Q: The target is a putative transcriptional regulator with C-terminal CBS domains, from Nocardioidaceae.

Target sequence: MDTENLSSAAPVRVRDIMSPQPVTVRADAPLATVARLLARHAITAVPVVDDHGRVVGVLSEADVLRHDRMGDPAMAVMGTVVALVHPETELAELRRILGTTLVKSVPVVDAADHVVGMVSRSDVVRDLVGHEAGDGPAVEQ

Starting nanobody, numbered sequentially along the chain: QLQLVESGGGLVQAGGSMRLSCAASRNIRRYYVGWHRQAPGKQRELVAKIIYNVTYYADSVKGRFTISRDNTKNTVYLQMNSLKVEDTAVYYCAAQSLLDSPVYWGQGTQVTVSS

Predicted complex (target, then binder):
């Protein structure tokens, strides 16, 4: 039985669900500063940027936990960027990236690698729940 | 595939200066490029790395060594000043794309600092 194609409208794009203007850190920021930012904003990863706001790495809670020297700069500790997406990236492609990698979130960048957002597995799940029909039982009357 | 060729090594007296070059076979704008060194009987260690205009230096060379890049020549340089005998090592260029990819290594260039 064929279901009707509900995608006749324009596809959902990363820009529609991302966190714009994300918290970032400079490459020379000490790990202690990064740890405080992660905790303060309740986020698990932060993009590392150069003086022009271009992504140069990502630093996660796991990276902080693995490293003993909290005075070391982000550049010393940060991992490579596993994945990047653009504001125009379709949701289907984002789901593929998040489903095939181990990352929980990815930076959103423009054509010149400037960070313009951050998008997470939670953002995608929230969008999926928002698009499903609500057939569940009514909350207590 | 990325190929890296180091040059500029040789013999230098302590207190002297030397410049190493790492020429890449293609555009390296979006690559981390780093210099590592391995002294006899020691493990290879990171000396310096660069991406865009962001640099990092190991404590042992900070203030004495400068990494820089010329994207028009696909080349990264290591300027080494105030050289010490303990800087004697084989110096390797390494590059890795900003996106997670294999690390490419050059074949190394010998730097020998005599007292």
């Amino acid at each position: 039985m064929d279901t009707e194609n509900l995608s006749s409208a324009a596809p959902v794009r990363v820009r529609d669900i991302m966190s714009p203007q994300p918290v970032t850190v400079r490459a020379d920021a000490p790990l202690a500063t990064v740890a405080r930012l992660l905790a303060r904003h309740a986020i698990t990863a932060v993009p590392v940027v150069d003086d022009h706001g271009r992504v140069v790495g990502v630093l996660s809670e796991a990276d902080v936990l693995r490293h003993d020297r909290m005075g070391d700069p982000a550049m010393a500790v940060m991992g490579t960027v596993v994945a990047l997406v653009h504001p125009e990236t379709e949701l289907a492609e984002l789901r593929r990236i998040l489903g095939t990698t181990l990352v929980k979130s990815v930076p959103v960048v423009d054509a010149a690698d400037h960070v313009v957002g951050m998008v997470s597995r939670s953002d995608v799940v929230r969008d999926l729940v928002g698009h499903e029909a609500g057939d569940g039982p009514a909350v207590e009357q | 595939q990325l190929q890296l060729v180091e040059s500029g090594g040789g013999l230098v007296q302590a207190g002297g200066s030397m410049r190493l070059s790492c020429a890449a076979s293609r555009n390296i704008r979006r690559y981390y490029v780093g210099w590592h060194r391995q002294a006899p009987g020691k493990q290879r260690e990171l000396v310096a790395k660069i991406i865009y205009n962001v640099t990092y230096y190991a404590d042992s060379v900070k203030g004495r060594f400068t990494i820089s890049r010329d994207n028009t020549k696909n080349t990264v340089y290591l300027q080494m000043n105030s050289l010490k005998v303990e800087d004697t090592a084989v110096y390797y260029c390494a590059a890795q794309s900003l996106l997670d990819s294999p690390v490419y290594w050059g074949q190394g260039t010998q730097v020998t600092v005599s007292s």

A: Every structure and binding outcome here comes from a prediction, and none from a measurement.

Q: What does Y52->D + N53->T do in the binder's CDR2?

A: It is predicted to destabilize the complex. Y52 lies against target R54 and V56 and hydrogen-bonds to target D113. Aspartate trades these contacts for a salt bridge with R54, but sits near the negative charge of target D50, which may add to the cost. Position 53 only grazes the target with either side chain.

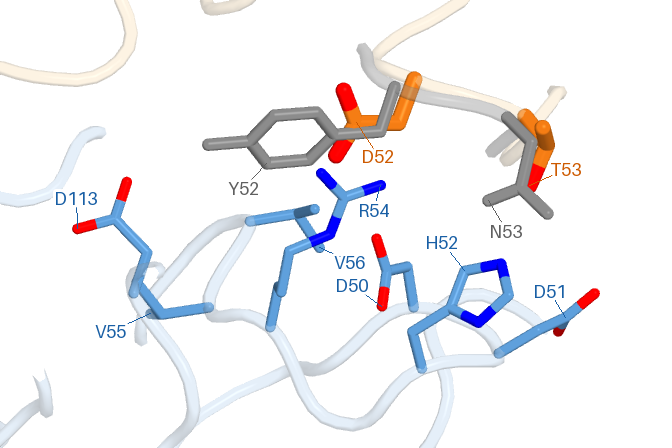
Y52->D + N53->T near target D50, R54, V56 and D113, with old side chains gray, new ones orange and target residues blue. The close-ups each come from a single predicted structure, whose polar contacts are dashed; a bond that most other predictions lack is treated as absent in the text.

Q: How about R30->H + L98->I, in CDR1 and CDR3?

A: Predicted affinity falls. R30 forms a salt bridge with target D113, which the shorter, mostly neutral histidine hardly reaches. Isoleucine at 98 meets target V55 in place of V56 and L84. Either change could be responsible.

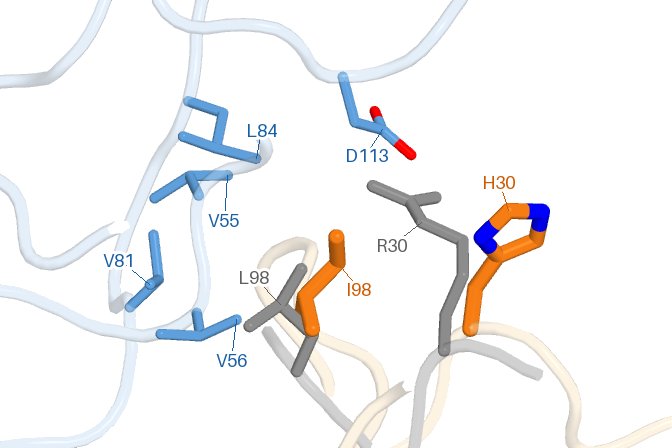
R30->H + L98->I beside target V55, V56, L84 and D113.

Q: And Y32->N + K49->I, in CDR1 and CDR2?

A: This candidate comes out far behind in the prediction. Y32 rests on target V56 and K49 on target M75, each also hydrogen-bonding to its partner's backbone. Asparagine is much shorter than tyrosine and isoleucine has no side-chain donor, so both bonds may be lost, though the binder cannot be placed reliably.

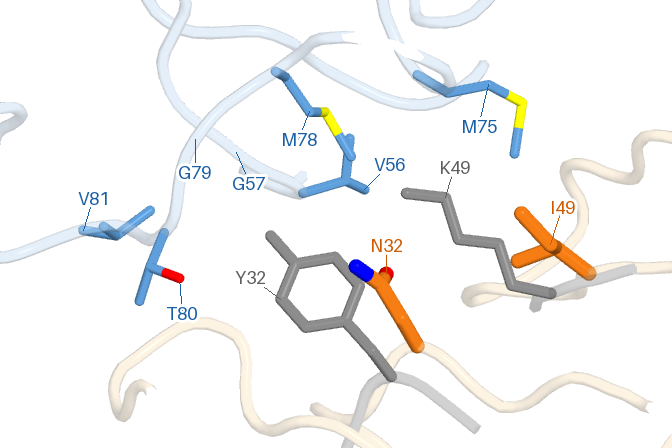
Y32->N + K49->I with target V56, M75 and M78.

Q: What happens with Y32->F + Y52->E?

A: It is computed to be very unfavorable, and its binding geometry is uncertain. Phenylalanine lacks the hydroxyl that presumably bonds to the backbone of target V56. Glutamate replaces a packing ring with a negative charge, plausibly unwelcome near target D50 and D113.

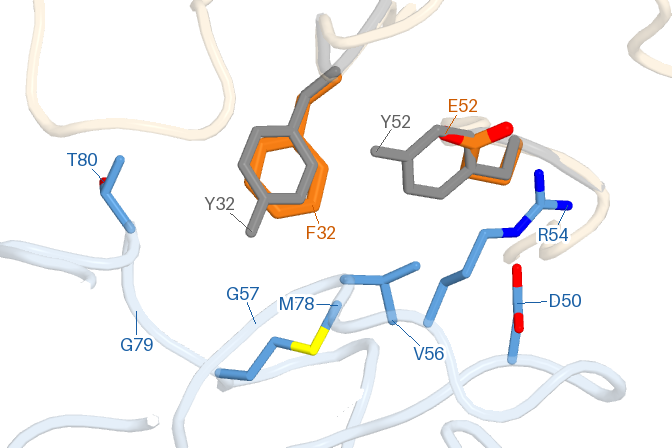
Y32->F + Y52->E with target D50, R54 and V56.

Q: What about L98->G + L99->Y in CDR3?

A: Predicted affinity falls sharply. Both leucines touch target L84, and L98 also covers target V56. Glycine removes a hydrophobic side chain, while tyrosine may be too bulky, but there is no dependable structure to separate these explanations.

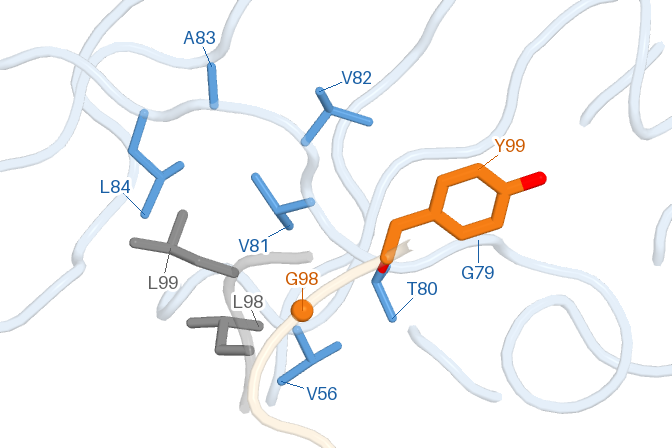
L98->G + L99->Y laid onto the parent's pose, near target V56, V81 and L84.

Q: How does R29->D + Y52->R fare?

A: It is predicted to stabilize the complex and becomes the parent sequence. R52 keeps the packing against target R54 and V56, forms a salt bridge with target D113 and hydrogen-bonds to the backbone of target V55. In CDR1, D29 removes a positive charge near target R54, although R52 introduces another. The new bonds may outweigh that repulsion, but the two mutations are not separated here.

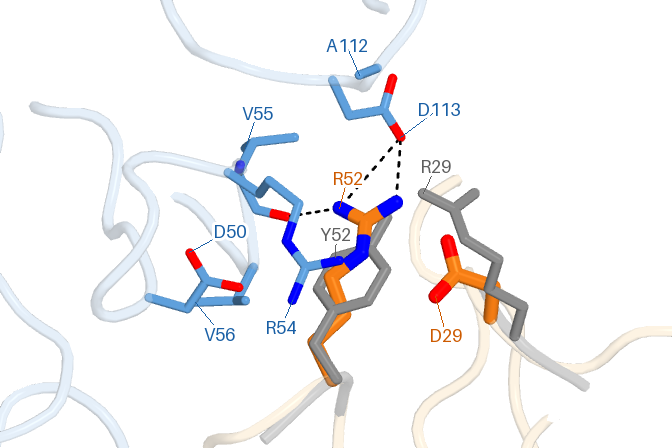
R29->D + Y52->R among target R54, V55, V56 and D113.

Q: What does N53->T + D100->G do on that parent?

A: Predicted affinity rises, and both mutations are carried forward. N53 only skims the target's D50 to R54 loop, whereas T53 hydrogen-bonds to the backbone of target D51. Position 100 in CDR3 stays at the fringe of target T80 and V81, and binder L99 loses a contact with V81. The new bond is a plausible cause, though glycine could also matter through loop shape.

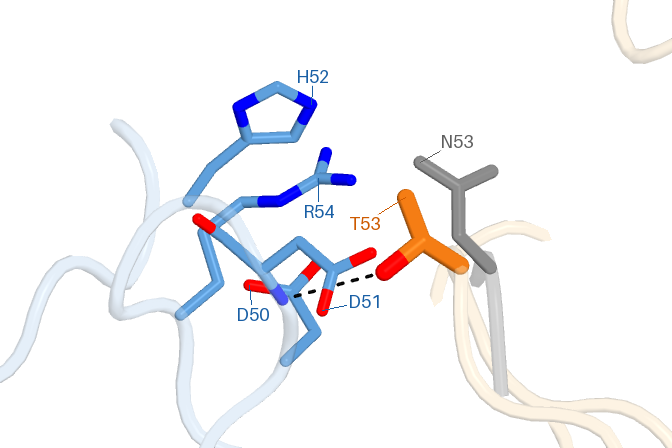
N53->T beside target D50, D51, H52 and R54.

Q: And Q96->Y + S97->G in CDR3?

A: The pair is far inferior by the score and yields no trustworthy pose. Both original residues merely brush target T80, so their contacts do not explain the loss. The conformation of CDR3 may be disturbed.

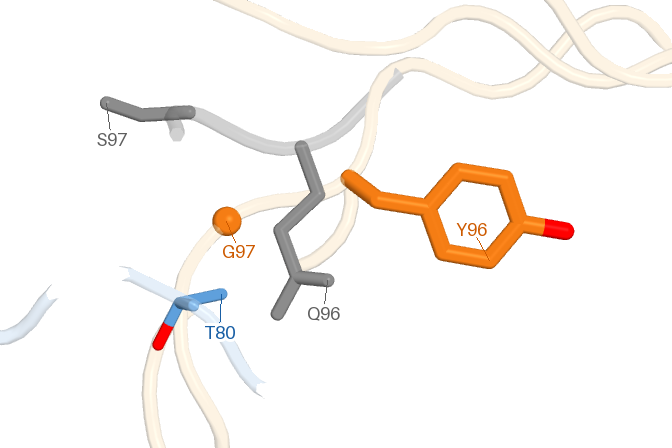
Q96->Y + S97->G laid onto the parent's pose, near target T80.

Q: What about the reversion R52->Y alone?

A: It comes out behind in the prediction. Tyrosine still lies against target R54 and V56 and hydrogen-bonds to target D113, but the salt bridge and the bond to target V55 disappear, as does binder T53's bond to target D51. This isolates an advantage for arginine, probably its charge and multiple hydrogen-bond donors.

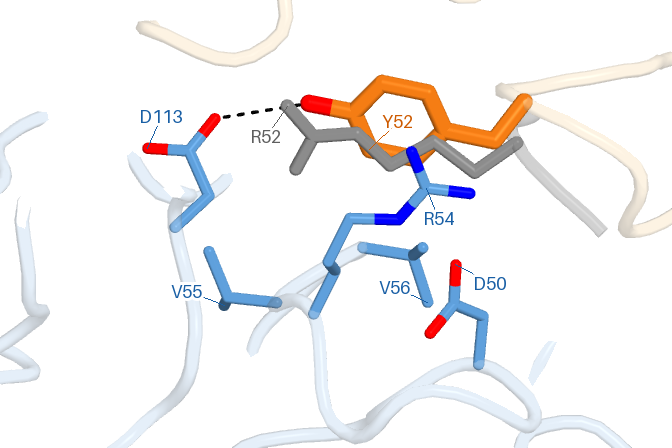
R52->Y with target R54, V55, V56 and D113.

Q: How does R52->S + G100->N compare?

A: It is predicted to destabilize the complex severely. Serine hydrogen-bonds to target D50 but gives up arginine's contacts with target V55, V56 and D113. N100 gains a backbone bond with target V81, and binder D29 a salt bridge with target R54, yet these evidently do not compensate.

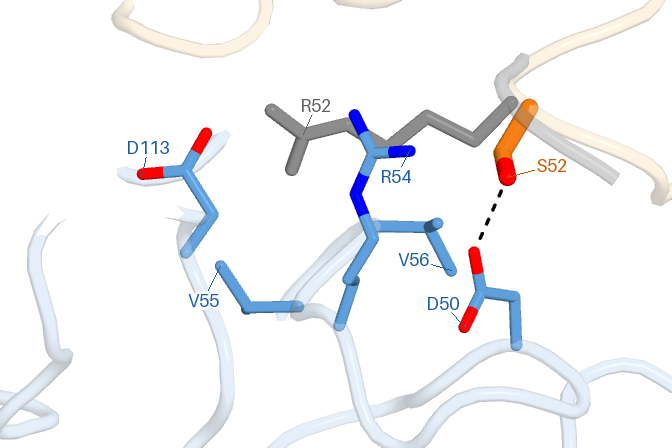
R52->S near target D50, R54, V56 and D113.

Q: And R52->T by itself?

A: Predicted affinity falls steeply. Threonine bonds to target D50 and touches target V56, but loses the links to target V55 and D113. Binder T53, V54 and L98 each lose a contact too. Since tyrosine costs less, reach seems to matter at 52 as well as charge.

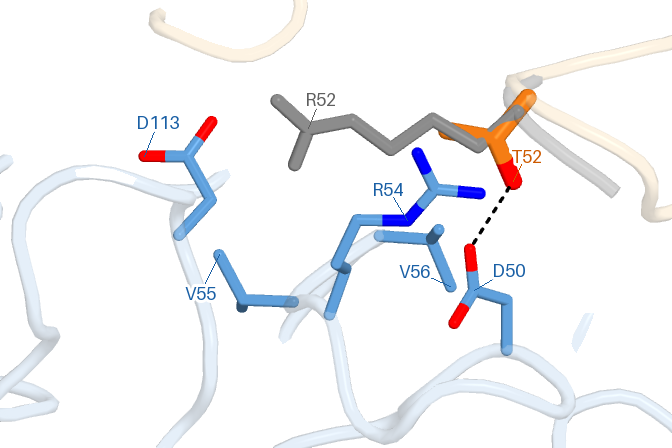
R52->T near target D50, V55, V56 and D113.

Q: What is the result of L98->T + G100->N?

A: It is computed to be strongly unfavorable, with no reliable placement. In the parent sequence, L98 nestles among target V55, V56 and V81 and shares a backbone hydrogen bond with V81. The smaller, more polar threonine probably fills this patch poorly, although N100 may contribute.

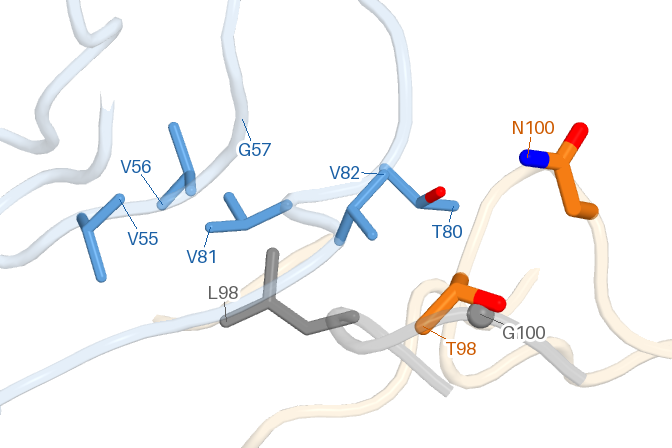
L98->T + G100->N laid onto the parent's pose, by target V55, V56 and V81.

Q: What about L98->Y + G100->A?

A: This one comes out far behind in the prediction. Tyrosine contacts target V55 and L84 and hydrogen-bonds to target D113, but loses target V56 and V81, including the backbone bond. Binder R52 also loses its hold on V55 and V56, while A100 remains peripheral. The ring may be too large for leucine's site.

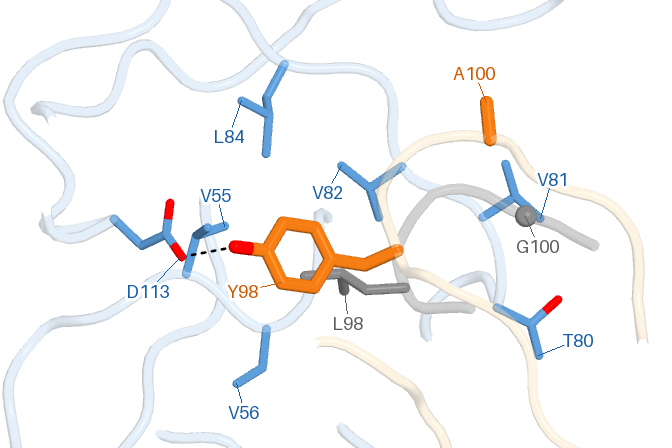
L98->Y + G100->A with target V55, V56, V81, L84 and D113.

Q: How does Y32->R + L98->G do?

A: It is greatly inferior by the score, and the model gives no clear binding mode. Y32 now spreads over target V56, M78 and T80, and L98 also meets V56. Substituting a charged side chain and a glycine likely strips much of the packing from this largely nonpolar surface.

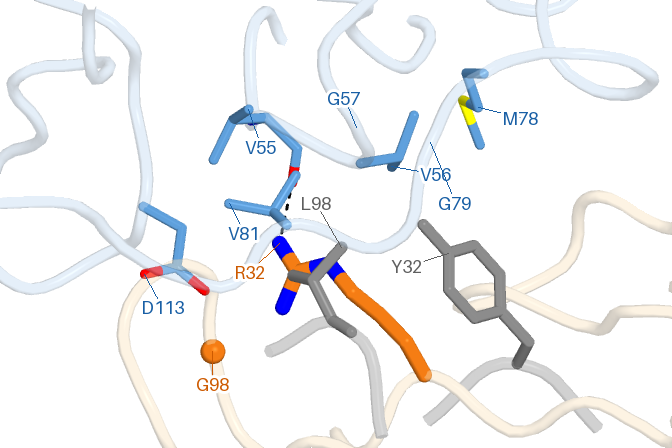
Y32->R + L98->G with target V55, V56, M78 and V81.

Q: And K49->N + Y56->W in CDR2?

A: Predicted affinity is about unchanged, and the parent sequence stays. N49 loses lysine's packing and hydrogen bond with target M75. Tryptophan touches only M75, where tyrosine also meets target P73 and A76. These contacts may contribute little, or the mutations may offset each other.

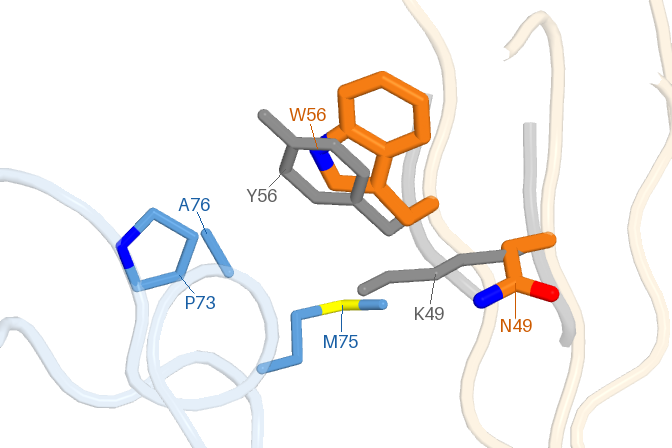
K49->N + Y56->W beside target P73, M75 and A76.

Q: What does Y32->N + T53->E give?

A: It is computed to be unfavorable. N32 makes no lasting contact, forfeiting tyrosine's packing and its bond to target V56. E53 keeps the backbone bond to target D51 and adds a salt bridge with target R54, but lies close to the acidic D50 and D51. Lost packing and repulsion could both contribute.

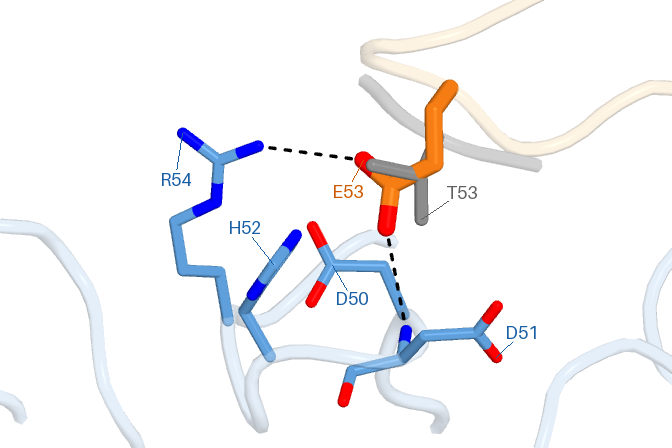
T53->E beside target D50, D51 and R54.

Q: How about V54->A + L99->P, in CDR2 and CDR3?

A: Predicted affinity falls a long way, and no pose is convincing. Binder V54 touches target A27, D50, V56 and M75, and L99 touches target L84. Alanine offers less surface, while proline restricts the backbone right beside binder L98.

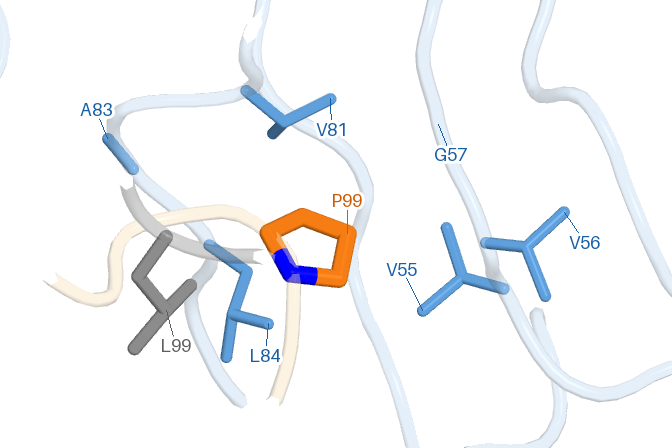
L99->P near target V56, V81 and L84.

Q: And V54->A alone?

A: It comes out ahead in the prediction and becomes the parent sequence. Alanine retains target V56 and M75 while giving up target A27 and D50. Neighboring binder T53 gains a hydrogen bond to D50 and packing against target D51, suggesting that the smaller side chain lets CDR2 settle closer, although L98 loses target V55. This points to proline as the likely problem in the previous candidate.

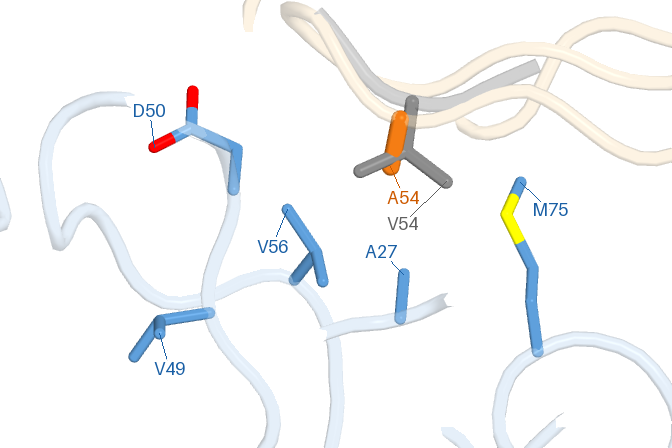
V54->A among target A27, D50, V56 and M75.

Q: Which candidate ranks highest overall?

A: The one carrying R29->D + Y52->R + N53->T + V54->A + D100->G, whose predicted affinity is far above that of the start.

Its sequence: QLQLVESGGGLVQAGGSMRLSCAASRNIDRYYVGWHRQAPGKQRELVAKIIRTATYYADSVKGRFTISRDNTKNTVYLQMNSLKVEDTAVYYCAAQSLLGSPVYWGQGTQVTVSS

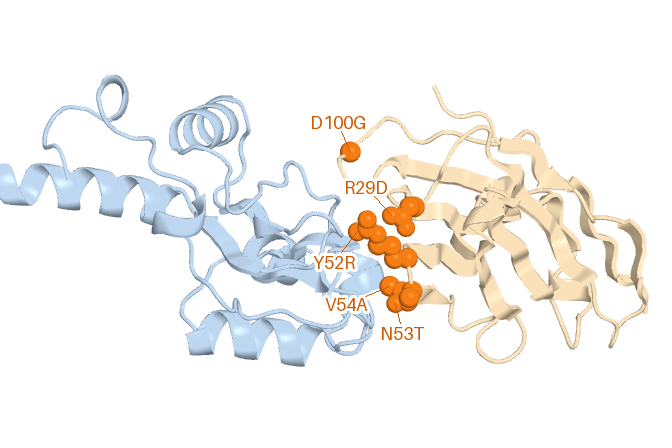
The final complex, with the target pale blue, the binder pale orange and side chains that differ from the start as orange spheres.

Q: What does this target want from a binder?

A: The predictions favor hydrophobic packing around target V56, supported by hydrogen bonds to the target's backbone. Binder Y32 supplies both, as does L98, which pairs with target V81, while L99 extends the packing to target L84. Every candidate altering these positions falls behind, though always with two mutations at once.

In CDR2, they favor a long, positive side chain at 52, which joins binder R30 in bridging to target D113. Alanine is preferred over valine at 54, alongside a small, neutral hydrogen-bonding residue at 53 facing target D50 and D51. Binder positions 49 and 56 appear more tolerant.

The predictions argue against short residues at 52 and, less directly, against acidic ones there, loss of tyrosine at 32, a smaller or bulkier residue at 98, proline at 99, and replacing Q96 and S97 with tyrosine and glycine.